A binder for the DUF4406 domain-containing protein from Selenomonas faces a mixed chemical problem. The site combines a helix rich in small nonpolar residues with tryptophans, a short strand and a scattering of charges. Covering nonpolar surface is generally favorable, but any polar group covered along with it gives up water and needs a partner in return.

All structures here are computed rather than measured, and so is every verdict on whether a mutation strengthens, weakens or preserves binding.

Target sequence: MRIYIAHPYTGDEEKNRARALRAEEVLRRATPWAEFFNPVGRLSESERFRQMLYVEAMDHCLRELAKCDGVVFCGDWSLSPGCRVEVQMAKRLQLPRWYGVDAYVRSWALVARAAREMEGALG

Starting minibinder, 68 residues: NLSKEEIKAVLLSVLRENADEQVFDLDDPELEEELGPEGYREYKIKQAVELAAPEMYKVIEQLRSENQ

Co-folded model of the target and the binder:
Amino acid sequence: MRIYIAHPYTGDEEKNRARALRAEEVLRRATPWAEFFNPVGRLSESERFRQMLYVEAMDHCLRELAKCDGVVFCGDWSLSPGCRVEVQMAKRLQLPRWYGVDAYVRSWALVARAAREMEGALG
Amino acid sequence: NLSKEEIKAVLLSVLRENADEQVFDLDDPELEEELGPEGYREYKIKQAVELAAPEMYKVIEQLRSENQ
């Protein structure tokens, strides 16, 4: 399972990067086997991304989004133009979405409850 | 071992019982109009089951590792 992390970048970029990494930590605790694509947290400082124009970086992220099984919108995502583009693309691709880290955590906590019931039945 | 059908049945039961949570969002207004609000809610729960069912042995394995 591969999950796209959509987090605001522009504005206080250093703070946003740190917030995106903290969001990923919480998501990884909920689904430790999942793969995460976290462009704000992990790619925003990379030499590749620093050399890209904004539209090129956005195009790359949207191509990676199309390879994911779902999207988590983190931080003040509703105020971010970049995150709004990601919302529209995820809707177009019919990708499962979670609006907030808490929504993701609650969803997988319910799945974990089902797993505990199954494990109890297995003996 | 549980069958794929048994896994989906337990998932479906748990997700229905807690359907007030937004588990997964699909944003399909044509389908929502066709099915109505309750039918669309049920459809979203079934889609969540299809996403989560392949992950269930990984979830169980993770729960077992936390108990060691």

The binder lays its helices 1 and 3 against the target helix running through S107 to E119. Helix 3 also reaches the target's M1, P32 and W33, while a binder loop, residues 23 to 27, follows the target strand from R97 to Y99. Each mutant is made from the working design, meaning the best design so far, and is compared with it. Mutations always refer to the binder.

## Mutant 1: E55D

Against the starting design, the E55D variant loses heavily on predicted affinity. E55, on helix 3, lies against the target's M1, W33 and W108 and hydrogen bonds to W33. Aspartate keeps the charge but is one methylene shorter. The mutant cannot be placed reliably on the target, so there are no new contacts to read, and lost reach is only a plausible explanation. E55 stays.

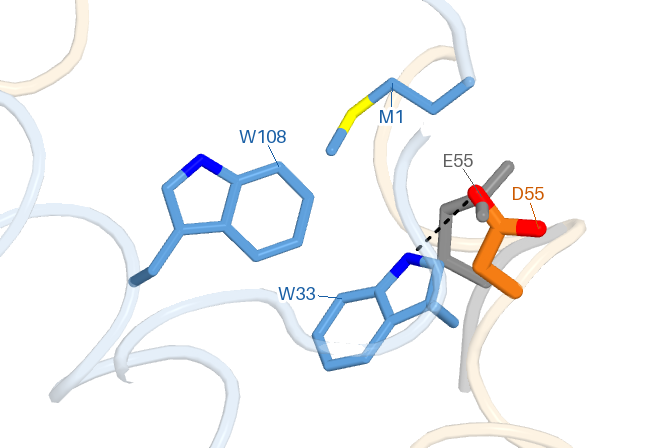
E55D beside target M1, W33 and W108, with the old side chain in gray, the new one in orange and target residues in blue. Dashes in these pictures mark polar contacts in a single prediction; some don't hold up in repeat predictions, and the text doesn't count them.

## Mutant 2: L2Y

In terms of predicted binding, L2Y is an improvement over the working design. In the binder's N-terminal loop, leucine makes only nonpolar contact with the target's M118 and L122. Tyrosine keeps both neighbors, touches target E119, and hydrogen bonds to E119 and the backbone of M118.

A ring tipped with a hydroxyl seems to suit this spot, where nonpolar surface meets hydrogen bond acceptors. The gain comes even though binder M56 loses touch with target V111 and M118. L2Y is carried forward.

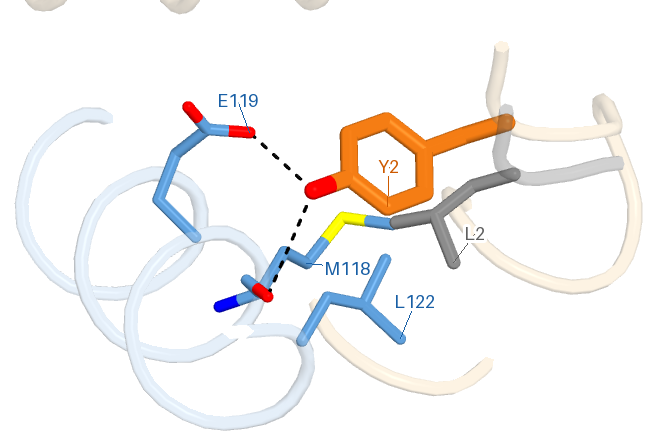
L2Y with target M118, E119 and L122.

## Mutant 3: L26D

Should L26D be adopted, the target is expected to be held about equally tightly. L26, in the loop along the strand, hydrogen bonds to target R97 through its backbone. D26 has no lasting contact with the target, although its neighbor D27 gains a hydrogen bond to target Y99. The leucine side chain probably contributes little, and the new bond may offset the lost one. The working design keeps L26.

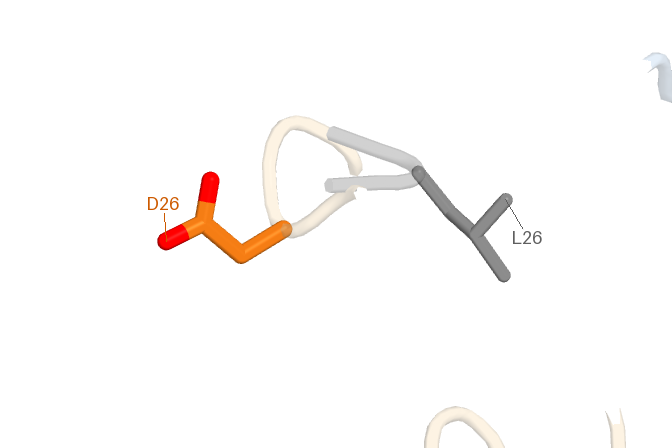
L26D, with the old binder laid onto the new pose and no target residue near enough to draw.

## Mutant 4: V23T

Now, when it comes to V23T, modelled binding stays about where it was. In the same loop, V23 rests on target S107, and its backbone hydrogen bonds to target W98 and S107. Threonine, similar in shape but carrying a hydroxyl, instead touches target A103 and bonds to that residue's backbone and to S107. This looks like an even exchange of polar interactions, and V23 is retained.

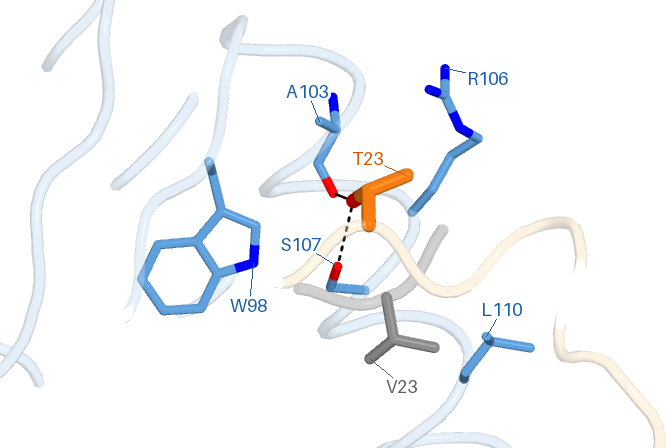
V23T among target W98, A103, R106, S107 and L110.

## Mutant 5: I60V

Against the working design, the I60V variant roughly ties on computed affinity. This helix 3 position touches target E119 with either side chain, so isoleucine's extra carbon appears dispensable. Nearby, binder M56 regains contact with target M118, while binder Y2 loses its hydrogen bond to the M118 backbone. The mutation is not taken up.

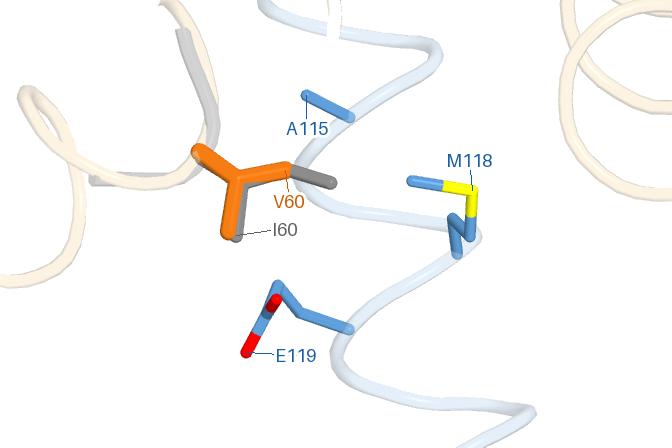
I60V near target A115, M118 and E119.

## Mutant 6: A52L

In terms of predicted binding, A52L is a step backward from the working design. A52 on helix 3 sits against the target's W108 and V111, and leucine meets the same partners. Around it, binder V59 gains contact with W108, but binder E55 no longer lies against target W33.

The likely reading is that a methyl group already fills this space, and a larger side chain disturbs its neighbors. Extra hydrophobic bulk generally helps only where there is room for it. A52 stays.

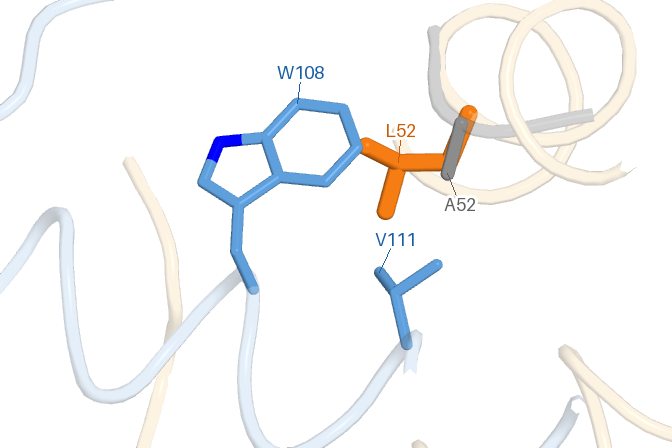
A52L facing target W108 and V111.

## Mutant 7: E55M

Should E55M be adopted, the predicted grip on the target will be much the same. Methionine covers the target's M1, W33 and W108 as glutamate does. It gives up the hydrogen bond to W33, which now bonds to binder Q62.

Compare this with aspartate: keeping the charge on a shorter chain is costly in the predictions, while dropping the charge on a long chain is not. Reach therefore seems to matter more than charge. The working design still has E55.

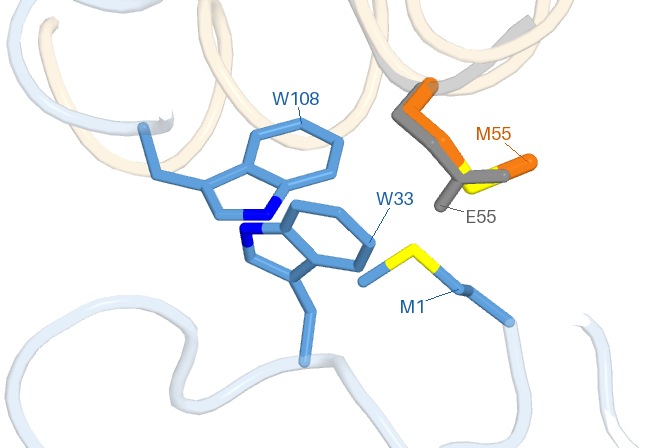
E55M with target M1, W33 and W108.

## Mutant 8: E55Y

Now, when it comes to E55Y, computed binding to the target gets better. Tyrosine also contacts the target's M1, W33 and W108, without glutamate's hydrogen bond. Further along helix 3, V59 gains contact with target W108, and Q62 both touches and hydrogen bonds to target W33. Binder Y2 loses some contact with target E119.

Since methionine has the same partners and only ties, the advantage plausibly comes from the broad, rigid ring, a good match for a pair of tryptophans. The working design becomes L2Y+E55Y.

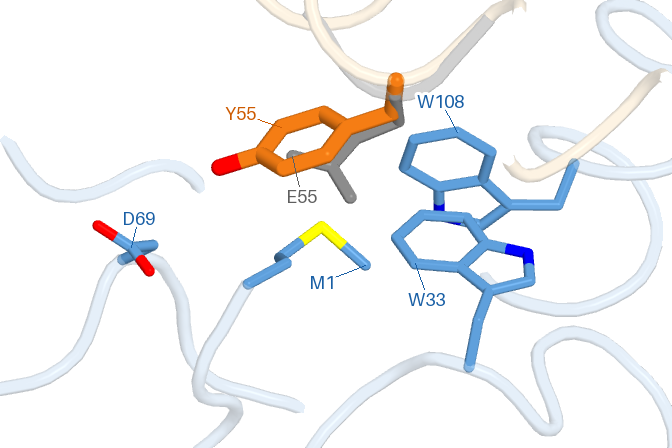
E55Y among target M1, W33, D69 and W108.

## Mutant 9: V10A

Against the working design, the V10A variant comes out about level on predicted affinity. V10 on helix 1 touches the target's A114 and M118, whereas alanine reaches only M118. Contacts from binder L11 to target A114 and from binder I60 to target A115 also lapse. These losses apparently cost little, but there is no gain either, and V10 remains.

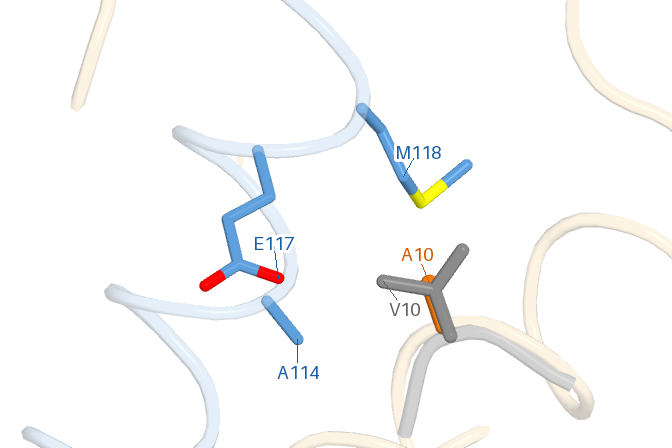
V10A near target A114, E117 and M118.

## Mutant 10: V10T

In terms of modelled binding, V10T is neither a gain nor a loss. Threonine preserves valine's branched shape and its contacts with the target's A114 and M118, and the hydroxyl finds no bonding partner on the target. Together with the alanine result, this suggests an undemanding position, at least among small side chains. The working design is unchanged.

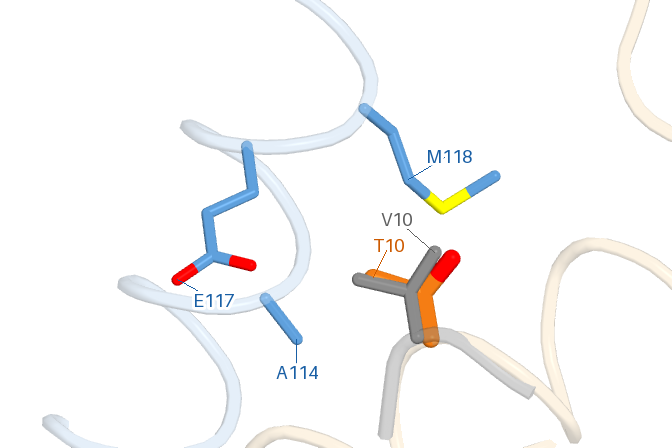
V10T near target A114, E117 and M118.

## Mutant 11: L63Q

Should L63Q be adopted, the target is predicted to be held about as tightly as before. Near the end of helix 3, L63 leans on the target's A115 and R116. Glutamine keeps R116, trades A115 for A112, and hydrogen bonds to the A112 backbone.

Elsewhere, binder Y2 gains contact with target E119 but loses its bond to the M118 backbone, and binder I60 parts from target A115. The gains and losses seem to cancel, and L63 is kept.

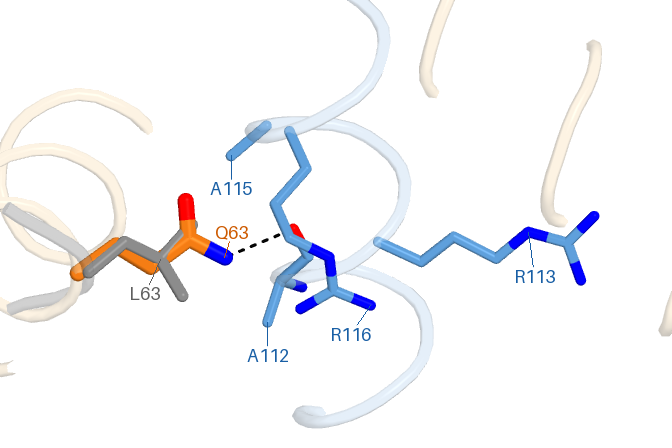
L63Q with target A112, R113, A115 and R116.

## Mutant 12: Y2L

Now, when it comes to Y2L, predicted binding gets worse. Leucine touches the target's M118 and L122, but its side chain cannot supply tyrosine's hydrogen bonds to E119 and the M118 backbone. Binder Y55 also slips off target W108, while binder M56 and V59 pick up target V111 and A115, respectively.

Tyrosine is thus preferred to leucine here whether position 55 holds glutamate or tyrosine, which supports a role for its polar tip. Y2 stays.

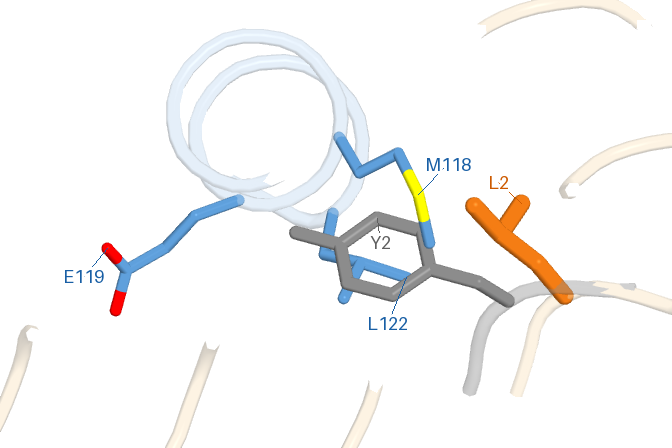
Y2L with target M118, E119 and L122.

## Mutant 13: Y55A

Against the working design, the Y55A variant loses by a wide margin on computed affinity. Alanine still touches the target's W33 and W108 but no longer reaches M1, and a methyl group can cover much less of a tryptophan than a ring can.

One inference fits all the residues seen here: the position needs length and surface area. Short alanine and aspartate fare badly, longer glutamate and methionine are comparable to each other, and tyrosine does better. Y55 is retained.

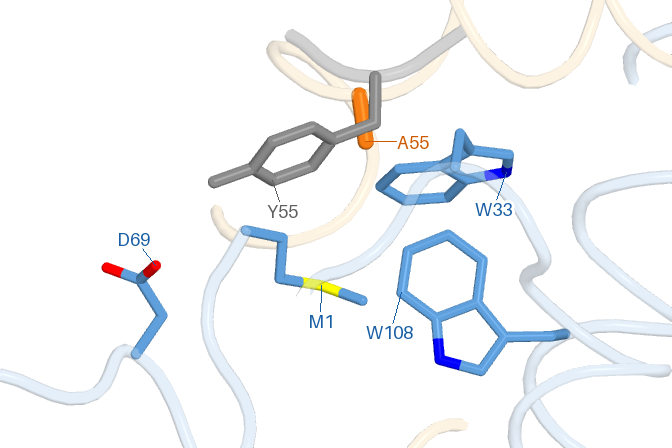
Y55A among target M1, W33, D69 and W108.

## Mutant 14: D27Y

In terms of expected binding, D27Y is about even with the working design. The loop residue D27 forms salt bridges with the target's K91 and R97. Tyrosine gives these up and lies along K91, while binder V23 gains contact with target S107. Salt bridges near solvent often yield little net energy because water competes for both charges, which may explain the tie. D27 stays.

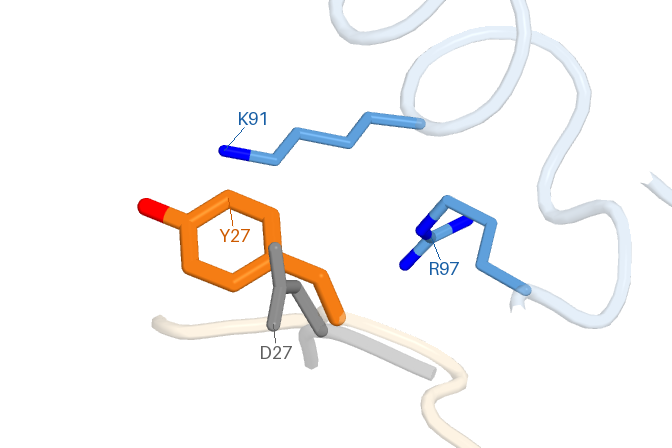
D27Y beside target K91 and R97.

## Mutant 15: D25Q

Should D25Q be adopted, the modelled hold on the target will be essentially unchanged. D25 pairs backbone to backbone with target R97 and rests against target Y99. Glutamine keeps both interactions, though a further backbone hydrogen bond to R97 disappears, and binder V23 gains contact with target S107. Main-chain pairing probably depends little on which of these side chains is attached. The mutation is left out.

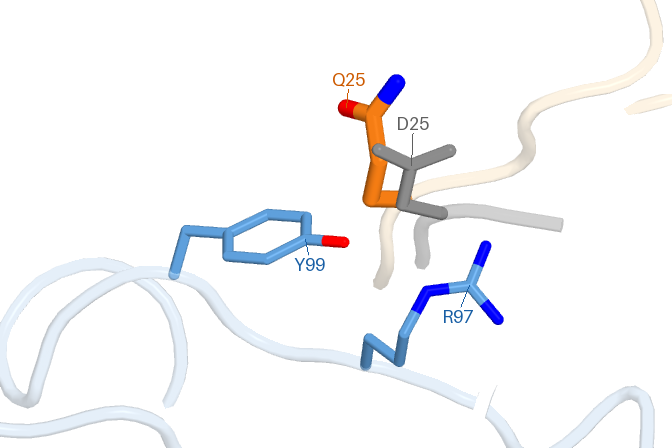
D25Q beside target R97 and Y99.

## Mutant 16: V14R

Now, when it comes to V14R, predicted binding weakens. V14 on helix 1 nestles against the target's L110, R113 and A114. Arginine keeps these neighbors and adds a salt bridge to target E117. However, binder L11 loses contact with target A114, and binder N18 loses its hydrogen bond to target R113. New contacts from binder Y2 to target E119 and binder V23 to target S107 do not make up the difference.

A long cation beside R113 may crowd the two helices or repel that residue, costing more than the salt bridge returns. V14 is kept.

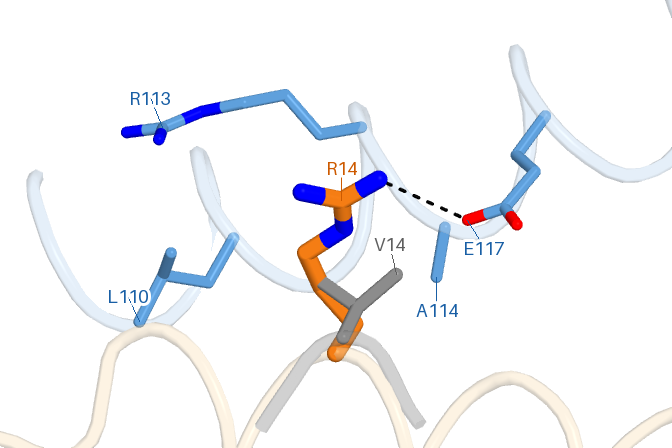
V14R among target L110, R113, A114 and E117.

## Mutant 17: F24D

Against the working design, the F24D variant roughly ties on predicted affinity. The loop residue F24 lies on target W98, whereas aspartate makes no persistent contact. Binder D25 also loses its backbone pairing with target R97, and binder D27 its salt bridge with target K91. The contacts do not explain why these losses cost so little, though the loop may simply contribute little. F24 stays.

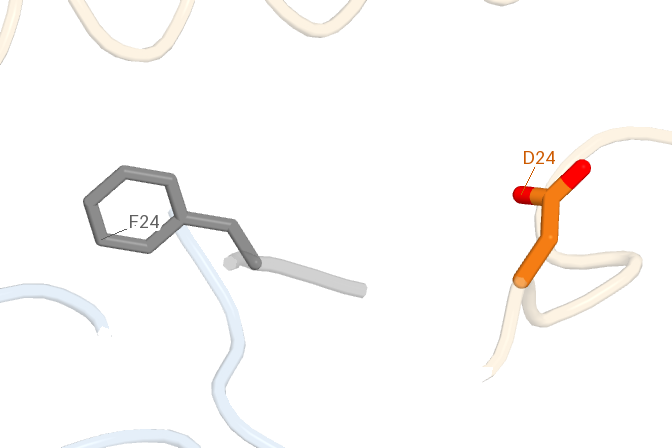
F24D, with the old binder laid onto the new pose and no target residue near enough to draw.

## What this target wants from a binder

The best design of the series is L2Y+E55Y. Its predicted binding is far better than that of the start, and its interface is modelled with confidence.

Final sequence: NYSKEEIKAVLLSVLRENADEQVFDLDDPELEEELGPEGYREYKIKQAVELAAPYMYKVIEQLRSENQ

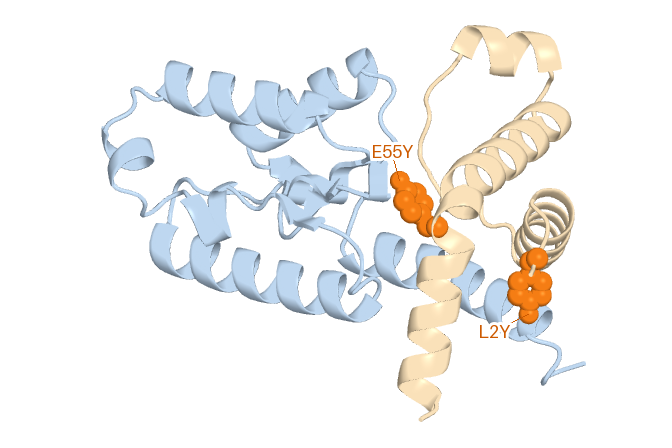
The whole final complex, with the target in pale blue, the binder in pale orange and the side chains that differ from the start, Y2 and Y55, as orange spheres.

The predictions favor an interface carried by helices 1 and 3 and the N-terminal loop. Binder position 55 is the most sensitive of those tested. It needs a side chain long enough to span the target's M1, W33 and W108, and tyrosine is the best tried. Position 2 favors tyrosine over leucine, apparently because it can both cover target M118 and hydrogen bond nearby. Against the target helix, compact nonpolar residues are preferred, with alanine at binder position 52 and valine at 14.

The predictions argue against short side chains at 55, added bulk at 52, and a long, positively charged residue at 14, even one that makes a salt bridge. Binder positions 10, 60 and 63 and the loop from 23 to 27 tolerate the single mutations tried, but none of those improves predicted binding.